Student: The target is a SpoVT-AbrB domain-containing protein from Thermoprotei, possibly just one domain of it: MTRRVEKRLRIRRTSVVPPGQVRLNPKTIKYLKLDDKVEIVIAGKKRLILKVLSMDDIPENEVWGNEKEMREYGIADYTIATCRAPLKSHEVTKREA

The starting design is an 85-residue minibinder: SLPFVRRTFDLRARSGNTLRVRIRHVASVEPAIRRLLRRVEEAGPESLEAQIEALYRRLDRFAAQGLVDAVEVEIDYSGDDAAEQ

This is the structural model for those sequences.
Amino acid sequence: MTRRVEKRLRIRRTSVVPPGQVRLNPKTIKYLKLDDKVEIVIAGKKRLILKVLSMDDIPENEVWGNEKEMREYGIADYTIATCRAPLKSHEVTKREA
Amino acid sequence: SLPFVRRTFDLRARSGNTLRVRIRHVASVEPAIRRLLRRVEEAGPESLEAQIEALYRRLDRFAAQGLVDAVEVEIDYSGDDAAEQ
Repeated sequence: MTRRVEKRLRIRRTSVVPPGQVRLNPKTIKYLKLDDKVEIVIAGKKRLILKVLSMDDIPENEVWGNEKEMREYGIADYTIATCRAPLKSHEVTKREA
Repeated sequence: SLPFVRRTFDLRARSGNTLRVRIRHVASVEPAIRRLLRRVEEAGPESLEAQIEALYRRLDRFAAQGLVDAVEVEIDYSGDDAAEQ
């Protein structure tokens, strides 16, 4: 748990990807060590955690997301974003005082 | 012409974290990229993640111009390992 990998991927907005999920090349999923979710961060803007599924035809430097959902987030097609595995502390929590 | 190169940049931030940044870019923008990376190295401990996001914002301008097309970052969160040098 001492090392974290992330990759800048070009977001493509498309109607073939349902809301709440993104699609990635299987090699990218393996490189980032993703399980079922990916964290997508746009520099200085937004952080999203979305379900990830693989798709062989997606270029390794791209991530495909739902067109309406990305538009609602204010994310233009071809925007570059950071993709990485979600941190465990992100999900759980600061239960400390 | 504008040939692409792939470079690996190994950084140590003031926070004690080490980063490996791999960028595929047009060779002529490498000096500007190195200046951006220096700002990450100079970040105080409280601001490392914000400075990485600022780096990405600036690299986005190059990407929009077709001058950068792949960015990968590996961050070592083991501050204790830095003390063993």

How does it sit?

Tutor: Nothing here is measured in a lab; the structures and the effect of each mutation come from computer prediction. The binder's third strand runs antiparallel to the target's first. Binder V71, V73, I75 and Y77 make backbone hydrogen bonds with target R8, E6, R4 and T2, respectively. Binder E72 and D76 form salt bridges with target K7 and R3, while Y56 and D60 reach over from the binder's second helix. Each step is compared with the reference, the best design so far.

Student: Binder D69, on the third strand, only grazes target R10 and N61. Is D69E a predicted upgrade for binding?

Tutor: No, it's a downgrade, and the complex has no reliable pose. The charge is unchanged, so the extra length may fit poorly here.

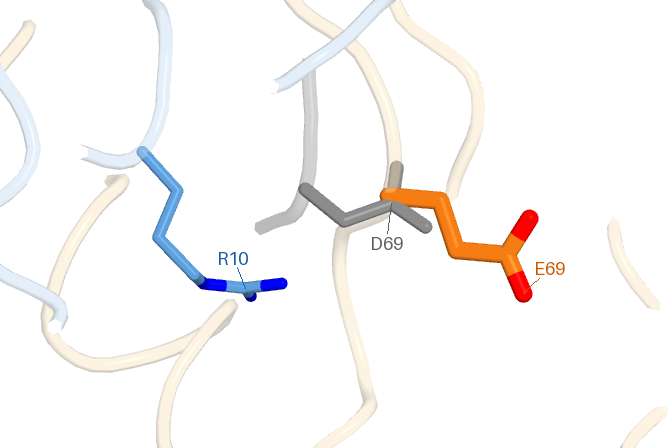
D69E near target R10, with the old side chain gray, the new one orange and target residues blue. Here and below, any dashes link polar atoms that lie close in one sampled model; the text counts only contacts that most of the models share.

Student: Binder D60 forms a salt bridge with target R8. With D60L, would you expect a stronger or weaker binder?

Tutor: Much weaker, with no trustworthy placement in the prediction. Leucine is similar in size but uncharged, so it probably leaves that arginine short of a partner.

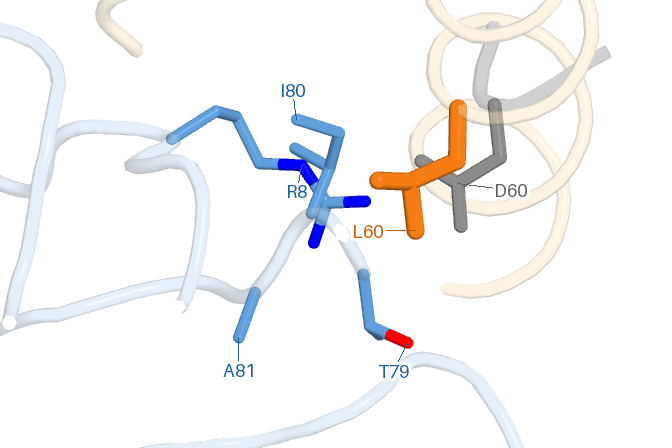
D60L laid onto the reference pose, with target R8, T79, I80 and A81.

Student: Binder V71 lies against target R8 and bonds to its backbone. What verdict does V71Q get?

Tutor: Neutral; predicted binding is flat, so the reference stays. The pose shifts, though, and Q71 only brushes R8. Binder V73 trades its backbone bond to target E6 for one to R8, and binder E74 settles against target K7 as binder E72 stops packing against K7 and target Y31. The strand seems to slip by two residues, which may compensate for the lost contacts.

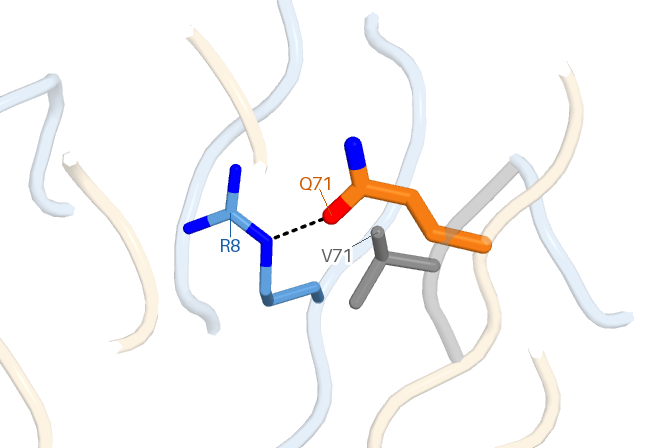
V71Q beside target R8, with the old binder laid onto the new pose.

Student: Binder V73 rests on target E6 and pairs with its backbone. Is V73D an upgrade?

Tutor: No, it's a large predicted downgrade, with no dependable pose. Aspartate is a poor strand former, and its charge would probably repel E6.

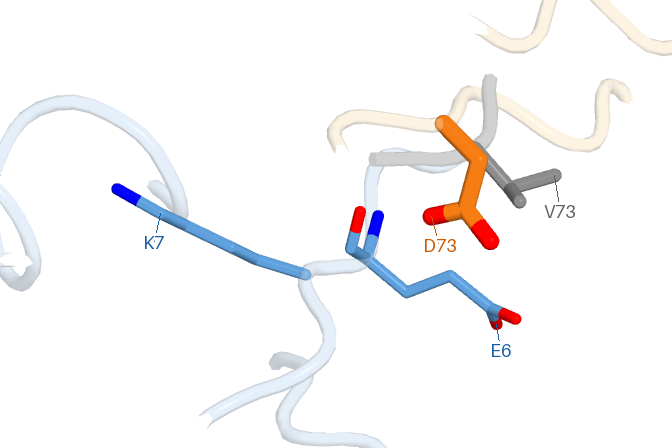
V73D laid onto the reference pose, with target E6 and K7.

Student: Binder I75 makes a backbone hydrogen bond with target R4. Would I75E bind more strongly or more weakly?

Tutor: Far more weakly, by prediction, and the docking becomes uncertain. A glutamate near an arginine sounds attractive, but the existing bond uses the backbone. Isoleucine's branched, hydrophobic side chain may help hold that backbone in shape.

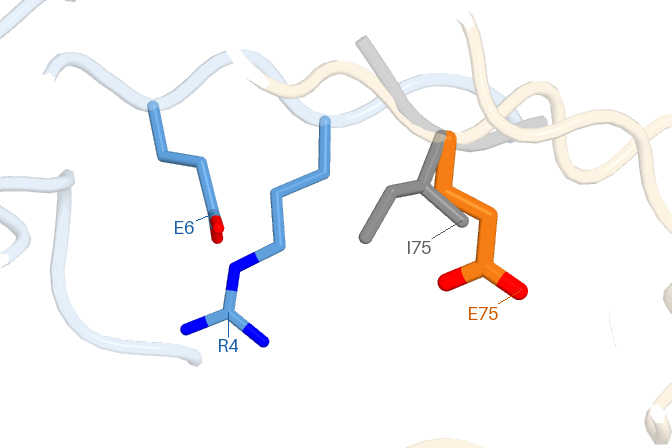
I75E laid onto the reference pose, with target R4 and E6.

Student: Back at binder V73, opposite target E6, what is the verdict on V73L?

Tutor: Unfavourable; predicted binding goes down, and no clear pose emerges. Being hydrophobic is apparently not enough. Valine is smaller and branches at its beta carbon, right next to the backbone, which suits a strand.

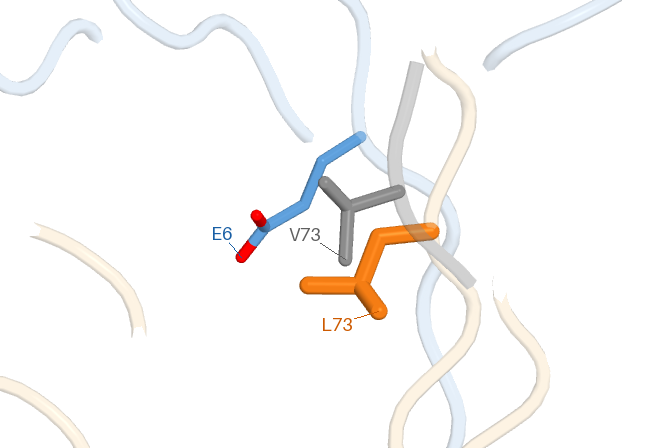
V73L beside target E6.

Student: Is I75N an upgrade, at the binder position paired with target R4?

Tutor: No, it's a predicted downgrade, though milder than I75E, and the placement is unreliable. Asparagine is uncharged, so the shared problem is probably the loss of isoleucine's hydrophobic bulk and strand preference.

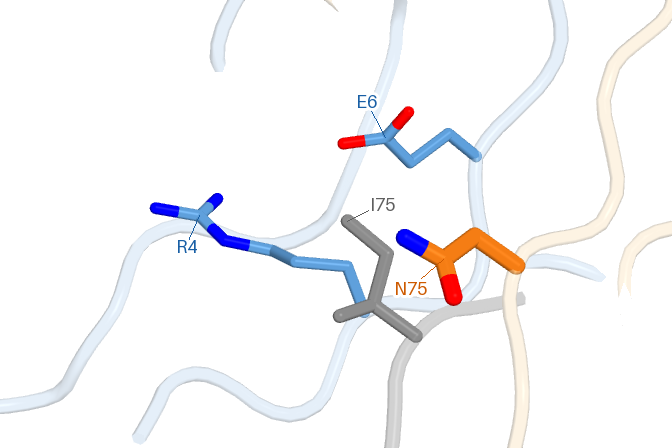
I75N with target R4 and E6.

Student: Binder P45, in the second helix, has no lasting contact with the target. Would P45R give a stronger or weaker binder?

Tutor: Much stronger in the prediction, and it becomes the reference. R45 makes no lasting contact either, so the contacts don't explain the gain. Replacing proline may let the helix settle differently, or the added charge may help the binder's own fold.

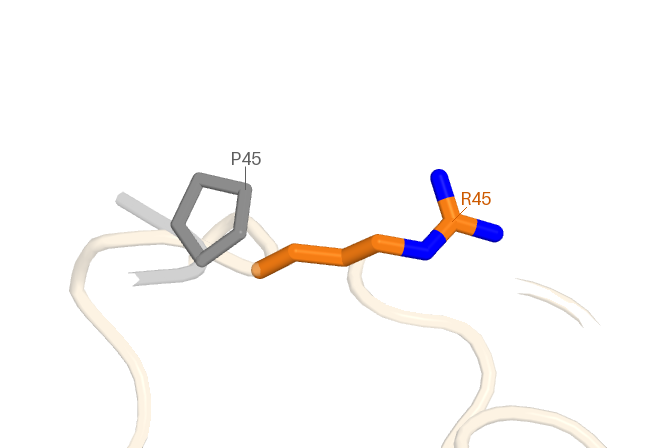
P45R, with no target residue close enough to be drawn.

Student: With R45 in place, binder D69 just skims target N61. What verdict would you give D69W?

Tutor: Very unfavourable; predicted binding drops sharply, without a credible pose. Both replacements are larger than aspartate, which suggests limited room or a local need for its short side chain.

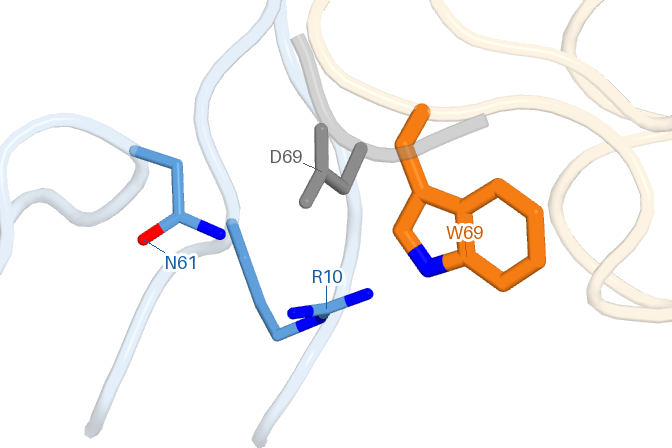
D69W with target R10 and N61.

Student: Its neighbour on the strand, binder A70, also just skims target N61. Is A70S an upgrade?

Tutor: Yes, it's a predicted upgrade, and the reference now carries both P45R and A70S. S70 lightly touches target K7 instead. A small hydroxyl may suit these polar surroundings, but so faint a contact doesn't establish the cause.

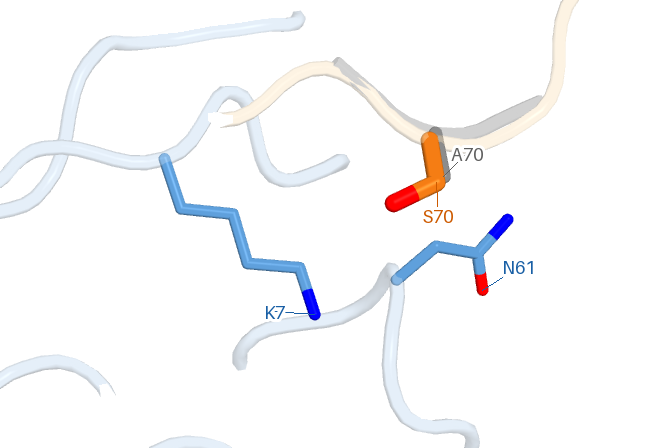
A70S with target K7 and N61.

Student: Binder L19, on the second strand, makes no consistent contact with the target. Stronger or weaker with L19E?

Tutor: Predicted to be far weaker, with no settled pose. No lost target contact accounts for that. Leucine may belong to the binder's hydrophobic core, where a charge would disturb the fold.

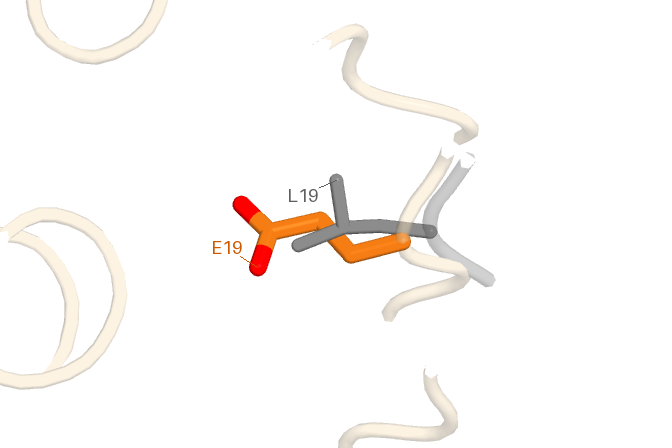
L19E laid onto the reference pose, with no target residue near enough to be drawn.

Student: Binder V71 still has its backbone bond and packing with target R8. What is the verdict on V71E?

Tutor: Strongly unfavourable; computed binding falls and the pose is uncertain. Glutamine, nearly the same shape, is tolerated in the starting design, so the charge is the likelier problem, perhaps because binder D60 already sits by R8. The references differ, so the comparison is imperfect.

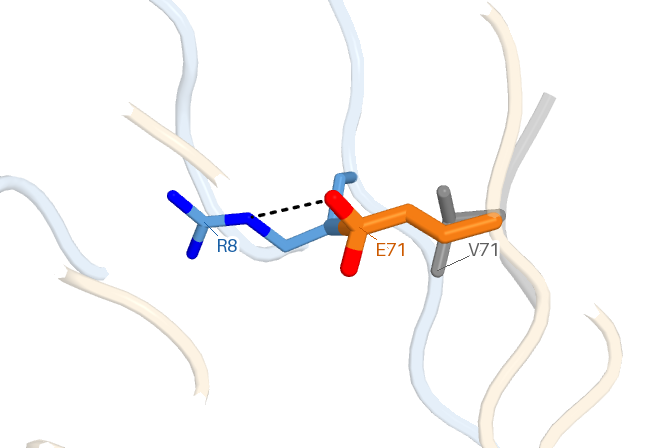
V71E beside target R8.

Student: Binder Y56 hydrogen-bonds to target E6 and packs against both E6 and R8. Is Y56F an upgrade?

Tutor: No, it's a large predicted downgrade, leaving no reliable arrangement. Phenylalanine keeps the ring and lacks only the hydroxyl, which points to the bond with E6 as an important anchor.

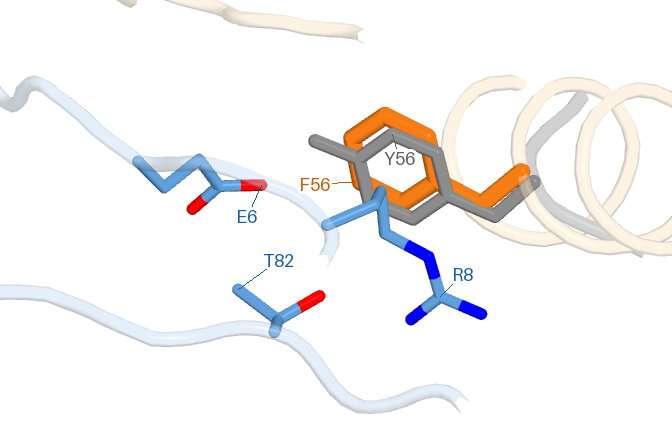
Y56F laid onto the reference pose, with target E6, R8 and T82.

Student: Binder D76 has a salt bridge with target R3. Would you call D76L stronger or weaker?

Tutor: Much weaker, as modelled. L76 does lie against target M1 and R3, but the salt bridge is gone. Hydrophobic contact seems a poor substitute for charge pairing here.

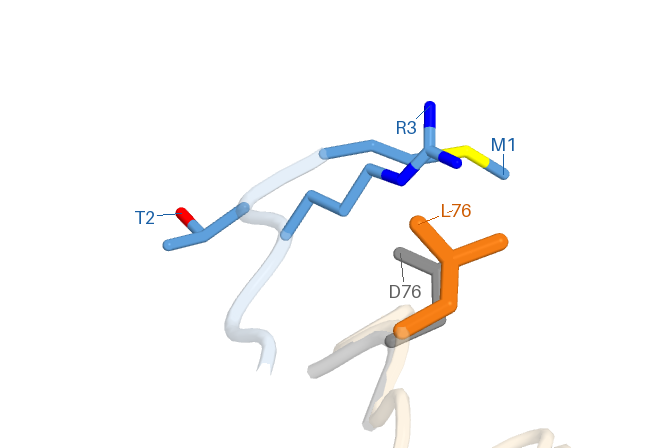
D76L with target M1, T2 and R3.

Student: In this reference, binder V73 holds target E6 through its backbone bond. What verdict does V73M get?

Tutor: Very unfavourable; predicted binding goes far down. M73 keeps that bond, but the pose shifts. Like aspartate and leucine, methionine lacks beta branching, so valine's compact shape may be what seats the strand.

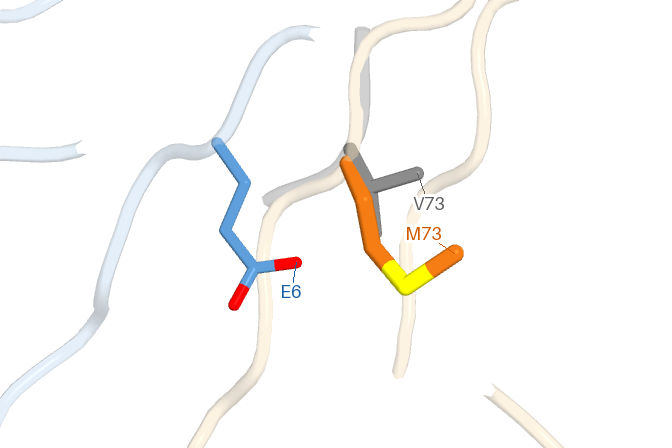
V73M beside target E6.

Student: Binder I75 still pairs with the backbone of target R4. Is I75H an upgrade?

Tutor: No, the prediction is a steep downgrade. H75 retains the backbone bond, so the contacts don't explain it. All three replacements are more polar and lack beta branching, consistent with isoleucine supporting the strand itself.

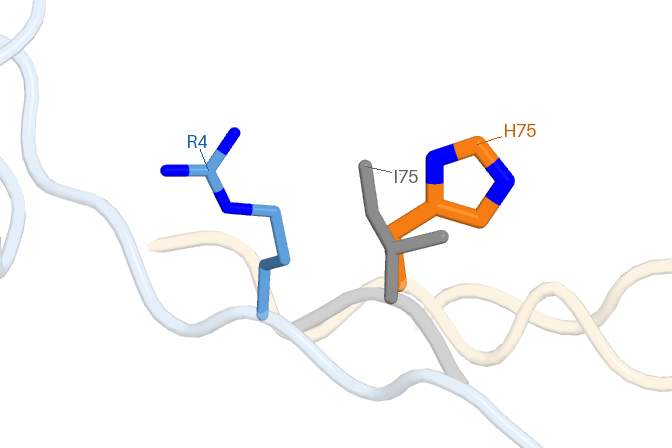
I75H beside target R4.

Student: Binder E74 now forms a salt bridge with target R3 and leans on target V5. Stronger or weaker with E74N?

Tutor: Far weaker by prediction, and no convincing pose remains. Asparagine is shorter and neutral, so it probably gives up both the charge pairing with R3 and the reach across V5.

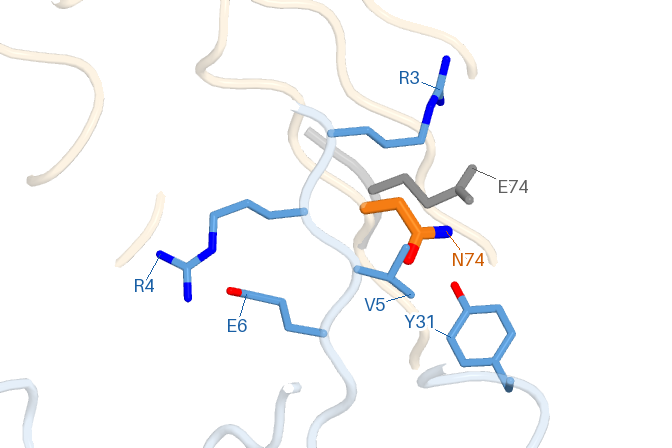
E74N laid onto the reference pose, with target R3, R4, V5, E6 and Y31.

Student: Binder D81 lies in a loop with no persistent target contact. What verdict would you give D81E?

Tutor: Unfavourable; predicted binding goes down, so the reference stays. E81 gains no steady contact, and binder Y77 stops packing against target R4. The longer side chain may unsettle the nearby end of the strand, though the link is indirect.

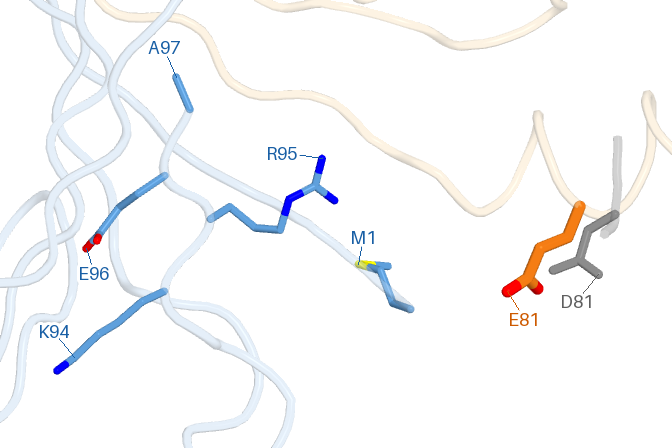
D81E with target M1, K94, R95, E96 and A97.

Student: Which design comes out best overall?

Tutor: The one with P45R and A70S, predicted to bind far better than the start: SLPFVRRTFDLRARSGNTLRVRIRHVASVEPAIRRLLRRVEEAGRESLEAQIEALYRRLDRFAAQGLVDSVEVEIDYSGDDAAEQ

Its interface is confidently modelled and keeps the original strand pairing. Binder R22 also hydrogen-bonds to target Y31, binder D60 rests against target I80, and binder Y77 lies against target T2 as well as R4.

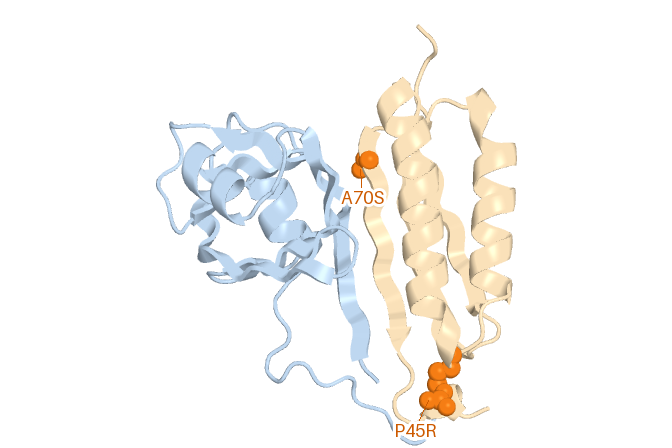
The whole final complex, with the target pale blue, the binder pale orange and the side chains that differ from the start as orange spheres.

Student: So what does this target want from a binder?

Tutor: The predictions favor a well-formed strand whose positions 71, 73, 75 and 77 pair with the backbone of target R8, E6, R4 and T2. They prefer beta-branched hydrophobic side chains there, valine at 73 and isoleucine at 75 especially. Position 71 accepts glutamine, but with a shifted pose.

Between those positions, they favor acids facing the target's basic side chains: binder E74 and D76 for target R3, and binder E72 for target K7, although 72 is never mutated. From the helix, they favor the hydroxyl of Y56 for target E6 and the charge of D60 for target R8. Arginine at 45 and serine at 70 help for less clear reasons.

The things to avoid are acids at 71, 73 or 75, however basic the target's strand looks, bigger side chains at 69 or 73, and removing the charged or hydroxyl anchors. Positions with no steady target contact need care too, since glutamate at 19 or 81 lowers predicted binding.